The target was the G8 domain of cell surface hyaluronidase from Danio rerio.

Target sequence: RSWKPGHDLKKVVVIHSGEHYRLDSSATLYSITIQAGGSVVFADDKKGSKNITLRTRHILIEDGGALHIGAPKCRYRSLATITLVGRSDETAVTEVPGMGRKFLGVNSGGTLELHGSERMSWTFLTR

Starting minibinder sequence: LSRKRYRTTLLFIVKGELKRVETESETKPFVFNPKDYLDEEVEILVSPYPYGGYNLGYNPVIQEEIED

In silico complex, binder last:
């Protein structure tokens, strides 16, 4: 379940049904597709000490697939970043019909949950 | 058939600047395609603290049902 995919801009990842990964470290991928029944969750800890960046050209969440960074009732304490990469002058780049080459896409029935900590407030910003 | 409408708001960062897009759709599924920034790194942050200029309590994707 723990997943440390490393850094490879040519790596195409497909999360299949029944596969449930916890991203434990920063990663660089060509792309990631989360199929029905598959899931990815970003690792967190009680001290909020993680700083996980996922770099990829796109993320596609298909019907029944899921990506979580925190949850409404268990908000993410650490720092997480999704970085969409790629340039318009690249050749032979994968394009997904209706979505393009650089995107975060959620099909009908897919789940995307991005929830930071509840402890933040307006007064915190003014410090 | 699809009578409900949704407003999806997405916050992202390009070159250190916070950006926002809103879209409306008849379904919950959405695509964030940063066409204006194809040659830039586009960052979506989930943070418990201010970082890169965005507000505390950051929810980078918010989807609301719109009533007529």
């Amino acid at each position: 379940r723990s997943w440390k995919p490393g850094h490879d801009l040519k790596k195409v990842v497909v999360i299949h049904s029944g596969e449930h990964y916890r991203l434990d470290s920063s990663a660089t991928l060509y792309s990631i597709t989360i199929q029905a029944g598959g899931s990815v969750v970003f690792a967190d800890d009680k001290k909020g000490s993680k700083n996980i960046t996922l770099r990829t050209r796109h993320i596609l969440i298909e019907d029944g697939g899921a990506l979580h960074i925190g949850a409404p009732k268990c908000r993410y304490r650490s720092l997480a970043t999704i970085t969409l990469v790629g340039r318009s002058d690249e050749t032979a780049v994968t394009e997904v019909p209706g979505m393009g080459r650089k995107f975060l896409g959620v099909n009908s029935g897919g789940t995307l949950e991005l929830h930071g900590s509840e402890r933040m407030s307006w007064t915190f910003l003014t410090r | 058939l699809s009578r409900k409408r949704y407003r999806t708001t997405l916050l992202f960062i390009v070159k250190g600047e916070l950006k926002r897009v809103e879209t409306e759709s008849e379904t919950k599924p959405f695509v964030f395609n940063p066409k204006d920034y194809l040659d830039e790194e586009v960052e979506i942050l989930v943070s418990p603290y201010p970082y890169g200029g965005y507000n505390l309590g950051y929810n980078p994707v918010i989807q609301e049902e719109i009533e007529d």

All the structures and binding outcomes here were predicted by computation, and none was measured.

## Candidate 1: position 59

We began with serine in place of Asn59, a binder loop residue that only grazed the target's Arg75, Leu114 and His115. Predicted binding was essentially unchanged, so the starting design remained our baseline. The serine just reached target Leu114, suggesting that neither small polar side chain contributed much.

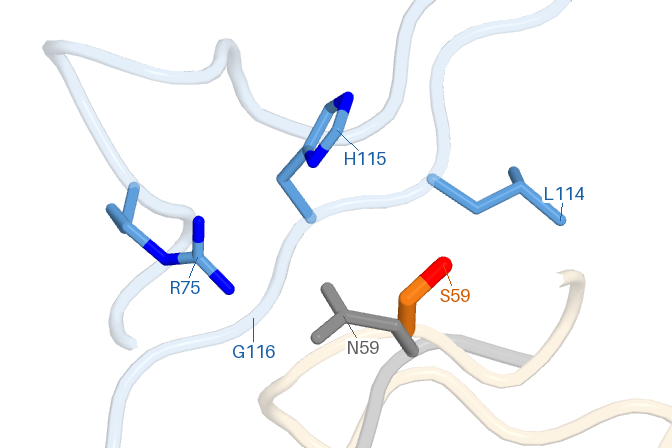
Serine (orange) in place of binder Asn59 (gray), with target Arg75, Leu114 and His115 in blue. Only one of the repeated predictions is pictured each time, with dashes for its possible hydrogen bonds; only those that persist from model to model count as bonds in the text.

## Candidate 2: positions 50 and 55

Next came two binder loop changes: lysine in place of Pro50, which had no lasting target contact, and serine in place of Asn55, which brushed target Met120. The pair was computed to be neutral and was not kept. Ser55 hydrogen-bonded to target Glu118, which Lys50 hardly reached. That bond may have done little more than replace bonds to water.

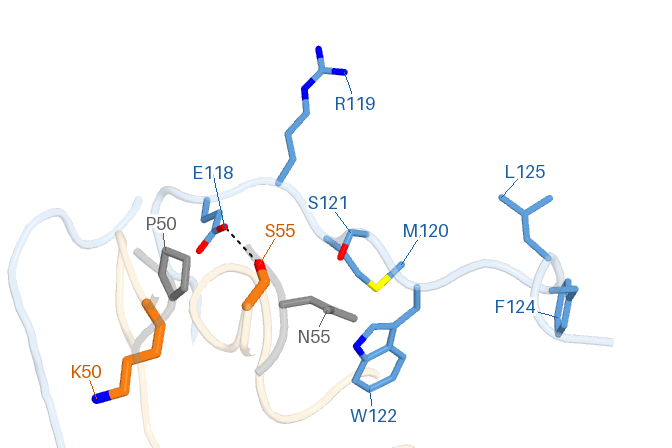
Lysine and serine in place of binder Pro50 and Asn55, with target Glu118, Arg119 and Met120.

## Candidate 3: positions 39 and 55

Here the binder's loops received glutamine in place of Asp39 and methionine in place of Asn55. Asp39 had rested against target Arg87 and hydrogen-bonded to both the backbone and side chain of Ser88, close to the like charge of Asp89. Asn55 had only skimmed target Met120.

This candidate was predicted to bind more weakly, and the baseline stood. Gln39 still touched target Arg87 but lost the Ser88 bonds, while Met55 lay against target Met120 and Phe124. The lost bonds plausibly outweighed the new hydrophobic contact, though the two changes were not separated.

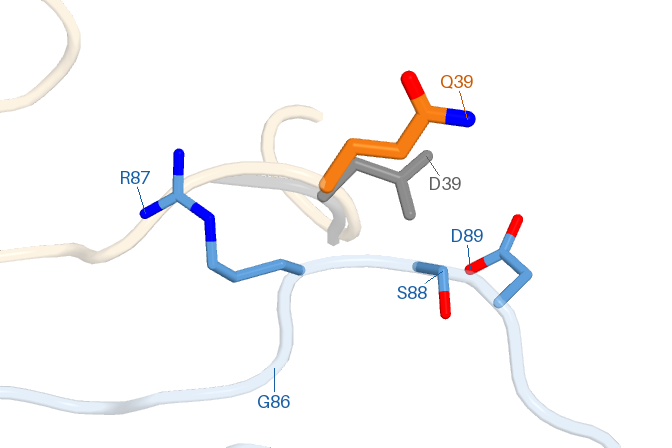
Glutamine in place of binder Asp39, with target Arg87, Ser88 and Asp89.

## Candidate 4: positions 38 and 59

This binder carried glutamate in place of Leu38 and aspartate in place of Asn59, both in loops. Leu38 had touched target Ser88 and bonded through its backbone to Lys102, while Asn59 had sat loosely near target Arg75.

Expected binding stayed level, so neither change was retained. Glu38 preserved the leucine's contacts. Asp59 formed a salt bridge with target Arg75, bonded to the backbone of Gly116 and touched Arg119. The contacts did not explain why these additions brought no gain.

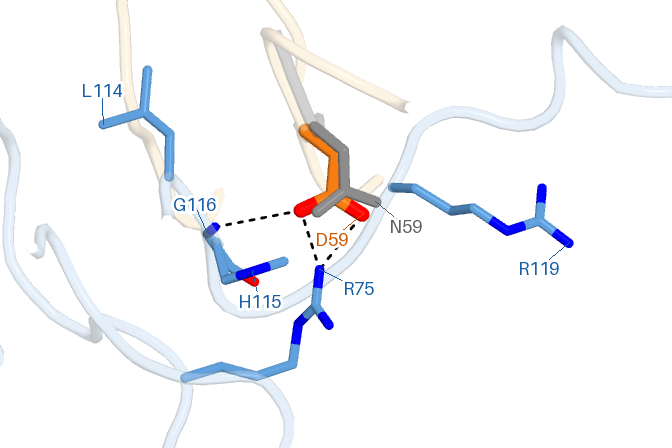
Aspartate in place of binder Asn59, with target Arg75, Gly116 and Arg119.

## Candidate 5: positions 29 and 49

Then came glycine in place of Pro29, just before the binder's third strand, and arginine in place of Tyr49, in a loop. The proline had leaned on target Asn107 and Ser108, and the tyrosine had touched and hydrogen-bonded to target Arg119.

The result was predicted to bind more tightly and became the baseline. Yet both new residues made only faint contact, Gly29 with target Val106 through Ser108, and Arg49 with target Ser117. Perhaps glycine's flexibility let the adjoining strand settle, but the contacts offered no explanation, and either change could have been responsible.

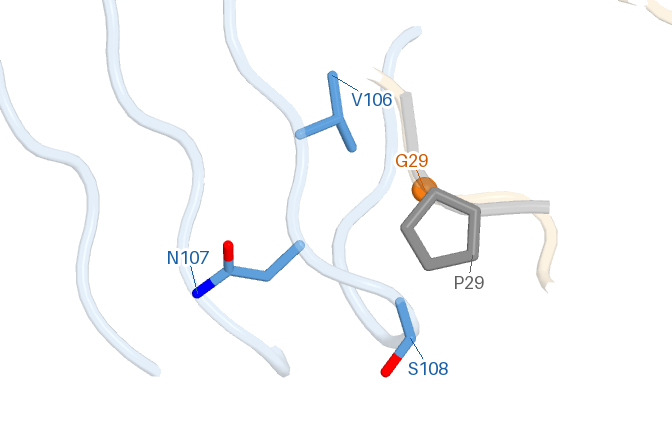
Glycine in place of binder Pro29, with target Val106, Asn107 and Ser108.

## Candidate 6: positions 11, 21 and 23

The binder's first two strands took phenylalanine in place of Leu11, alanine in place of Val21 and isoleucine in place of Thr23. None of the old residues had consistently touched the target.

Together they were computed to be slightly favorable, and all three entered the baseline. The new residues also stayed off the target, but binder Tyr58 gained contact and a backbone hydrogen bond with target Arg75. Any benefit was presumably indirect, through the binder's own fold.

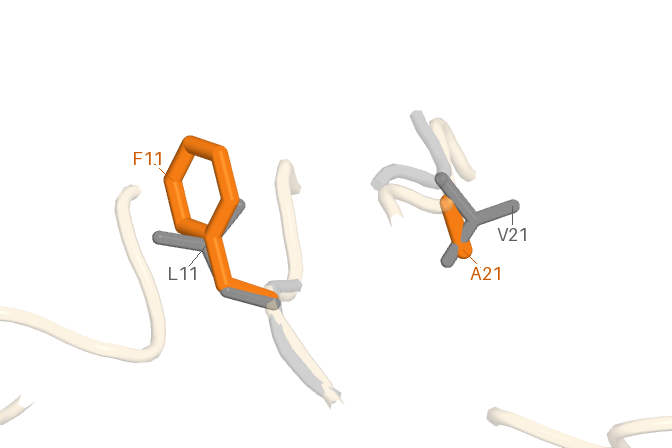
Phenylalanine and alanine in place of binder Leu11 and Val21, with no target residue near enough to show.

## Candidate 7: positions 11, 29 and 49

This candidate put serine in place of Gly29 and restored two original binder residues, leucine in place of Phe11 and tyrosine in place of Arg49. Gly29 had grazed target Val106 through Ser108, and the other two had no persistent partners.

It was expected to be a far weaker binder and was dropped. Ser29 pressed against target Asn107 and Ser108, while Leu11 and Tyr49 made no lasting contact. Binder Thr27 lost target Ser108, and binder Phe32 lost target Leu104. A side chain at 29 may have displaced the neighboring strand, although the reversions could also have contributed.

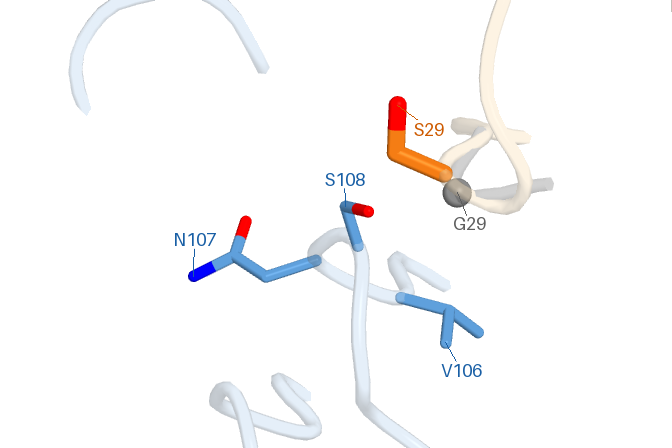
Serine in place of binder Gly29, with target Val106, Asn107 and Ser108.

## Candidate 8: positions 33 and 34

The loop after the binder's third strand received aspartate in place of Asn33 and alanine in place of Pro34. Asn33 had hydrogen-bonded to the backbone of target Met99, and Pro34 had touched target Lys102.

Predicted binding hardly moved, and the baseline stayed. Asp33 lost the Met99 bond, while Ala34 made a backbone-to-backbone bond with target Lys102. Aspartate lacks asparagine's side-chain donor, so one bond may simply have been traded for another.

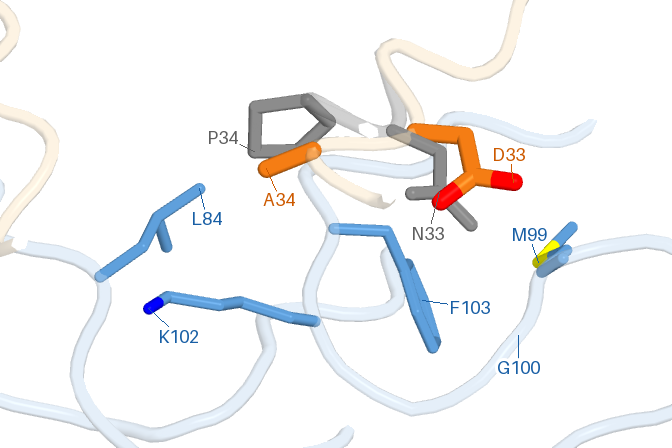
Aspartate and alanine in place of binder Asn33 and Pro34, with target Met99, Lys102 and Phe103.

## Candidate 9: position 38

A single change followed, glutamine in place of Leu38, the binder loop residue that touched target Ser88 and bonded through its backbone to Lys102. This version was predicted to bind slightly more tightly and was carried forward. Gln38 kept both contacts. Elsewhere, binder Tyr58 added a hydrogen bond to target Arg75, and binder Pro34 eased away from target Lys102. Since glutamate here had brought no gain alongside Asp59, polarity alone was not a clear explanation.

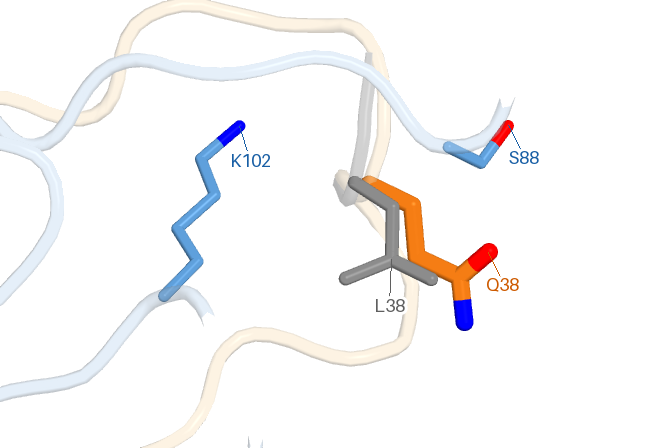
Glutamine in place of binder Leu38, with target Ser88 and Lys102.

## Candidate 10: positions 38, 43 and 47

Now the binder had aspartate in place of Gln38, glycine in place of Glu43 and proline in place of Ser47. Gln38 had contacted target Ser88 and Lys102. Glu43, in the fourth strand, had lain against target Thr81 and Thr83, and Ser47, in the following loop, had brushed target Ser78, Leu79, Gly116 and Ser117.

The combination was computed to be probably unfavorable and was set aside. Pro47 met target Gly116, Arg119 and Trp122, but Asp38 lost target Ser88, and Gly43 scarcely reached the threonines. Glycine suits strands poorly, which made it one suspect among the three.

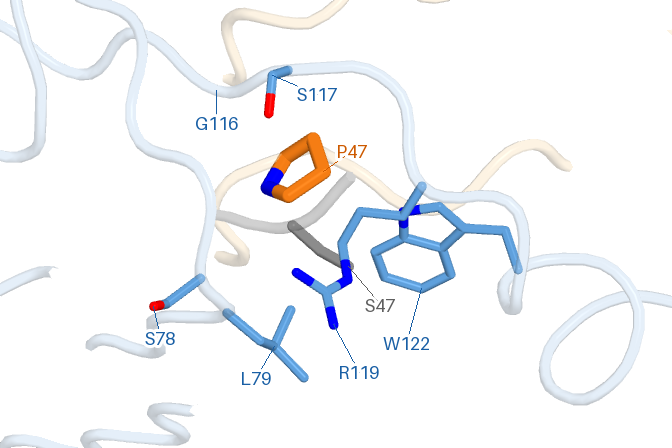
Proline in place of binder Ser47, with target Gly116, Arg119 and Trp122.

## Candidate 11: positions 33, 38 and 41

These binder loop changes were aspartate in place of Asn33, leucine in place of Gln38 and aspartate in place of Glu41. Asn33 had bonded to target Met99, and Gln38 had contacted target Ser88 and Lys102. Glu41 had formed a salt bridge with target Arg55 while touching Thr83 and Val85.

A weaker binder was expected, so the baseline held. Asp41 bridged to both target Arg55 and Arg87 but no longer reached Val85. Asp33 again lacked its bond, and Leu38 kept its contacts while undoing a slight gain. The extra salt bridge apparently could not cover the combined costs.

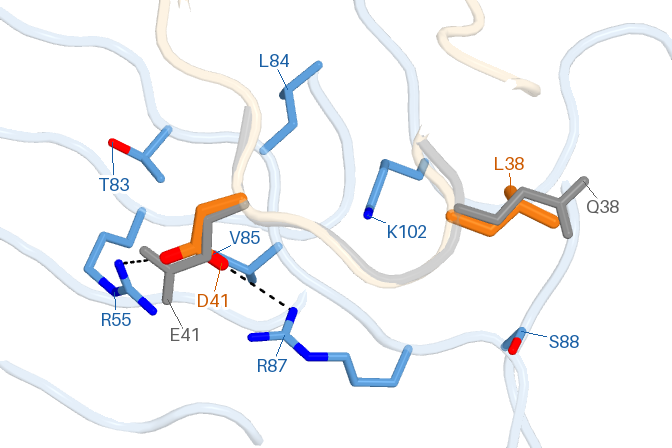
Aspartate and leucine in place of binder Glu41 and Gln38, with target Arg55, Val85, Arg87 and Ser88.

## Candidate 12: positions 29, 31 and 45

Here we had isoleucine in place of Gly29, tyrosine in place of Val31 and tryptophan in place of Leu45. Binder Gly29 had skimmed target Val106 through Ser108. Val31, in the third strand, had rested on target Met99 and Phe103, and Leu45, in the fourth, on target Leu79.

This candidate was predicted to bind far more weakly and was discarded. Ile29 touched target Ser108, and Tyr31 added a bond to target Met99's backbone, but Trp45 lost target Leu79. As with serine at 29, binder Thr27 and Phe32 lost target Ser108 and Leu104, respectively. That repetition pointed toward position 29 without isolating it.

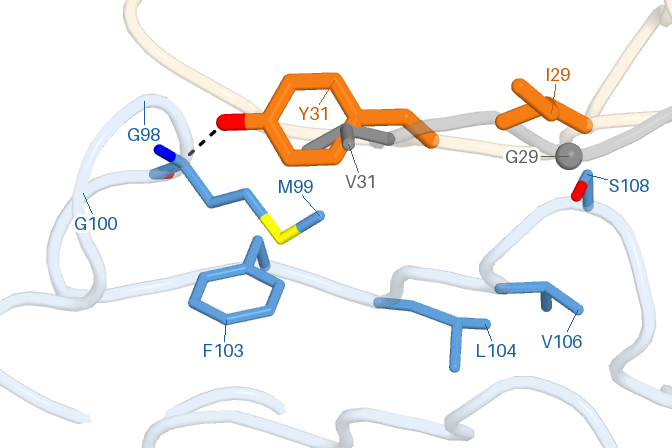
Tyrosine and isoleucine in place of binder Val31 and Gly29, with target Met99, Phe103 and Ser108.

## Candidate 13: positions 31 and 34

The binder next took histidine in place of Val31, the strand residue against target Met99 and Phe103, and glutamate in place of Pro34, which by then only brushed target Lys102. The pair was computed to be unfavorable and was not adopted. His31 kept the valine's contacts and bonded to target Met99's backbone, while Glu34 found no steady partner. Valine's preference for strands or proline's rigidity may have mattered more than that added bond.

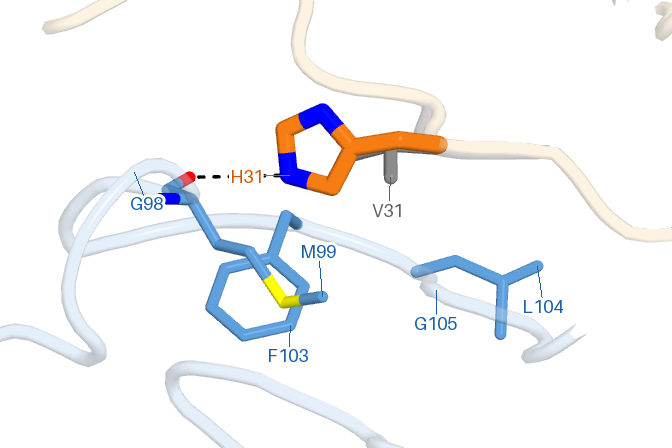
Histidine in place of binder Val31, with target Met99 and Phe103.

## Candidate 14: position 43

In the binder's fourth strand came threonine in place of Glu43, which had lain against target Thr81 and Thr83. It was predicted to bind about as tightly as the baseline, which was retained. Thr43 touched target Thr81 and hydrogen-bonded to Thr83. Unlike glycine, it seemingly offered enough side chain to stand in for glutamate.

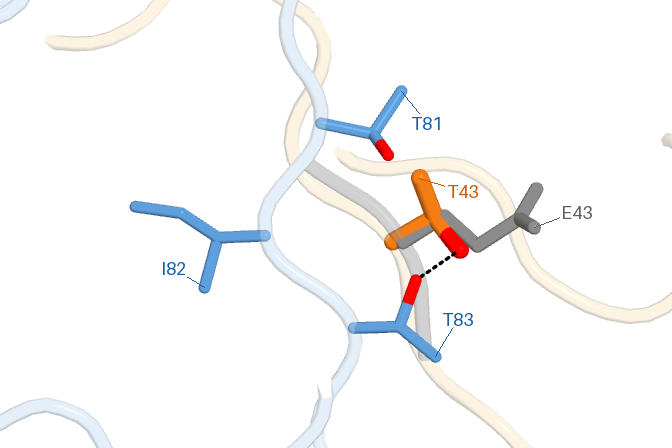
Threonine in place of binder Glu43, with target Thr81, Ile82 and Thr83.

## Candidate 15: position 55

Serine in place of Asn55 returned on its own, at a binder loop position that now grazed target Arg119. The change was computed to be neutral and was left out. Serine made the same marginal contact, suggesting that neither residue did much for the interface.

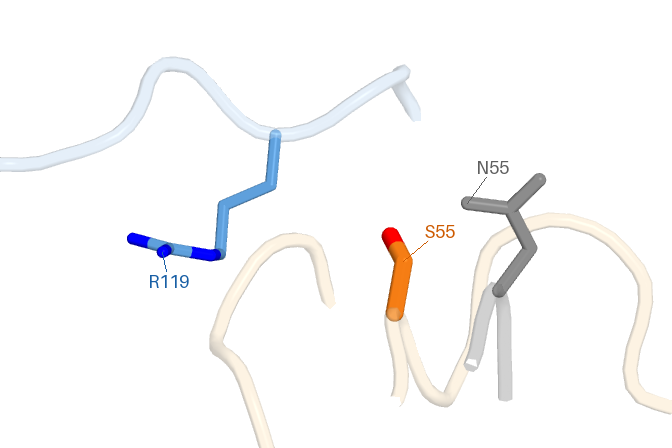
Serine in place of binder Asn55, with target Arg119.

## What the predictions favored

The best design overall was candidate 9: LSRKRYRTTLFFIVKGELKRAEIESETKGFVFNPKDYQDEEVEILVSPRPYGGYNLGYNPVIQEEIED

It carried Phe11, Ala21, Ile23, Gly29, Gln38 and Arg49, and was predicted to bind far more tightly than the start, with a confidently modelled interface.

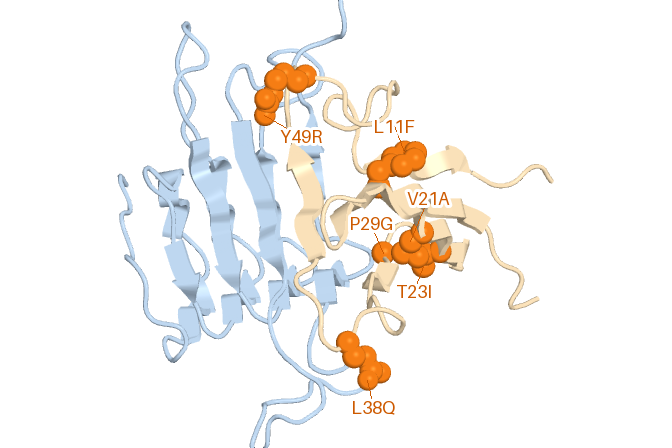
The final complex, with the target pale blue, the binder pale orange and the side chains that differ from the start as orange spheres.

The predictions favored a binder that paired two strands with the target's backbone. Binder Phe30 and Phe32 bonded to target Val106 and Leu104, laying their rings on hydrophobic residues. Binder Val42, Ile44 and Val46 paired with target Leu84, Ile82 and Ala80, and farther along, binder Tyr58 held target Arg75 and Gly116. These positions were never varied, so their importance was inferred from contacts.

Around them, the favored binder had glycine at 29, valine at 31, leucine at 45 and, slightly, glutamine at 38. It kept Asp39 for target Ser88 and Glu41 for target Arg55, and accepted glutamate or threonine at 43. The changes to avoid appeared to be side chains at 29, large rings at 31 or 45, and possibly glycine at 43, though all were tested alongside other changes. Added hydrogen bonds and salt bridges often brought no predicted gain, especially when existing contacts were lost.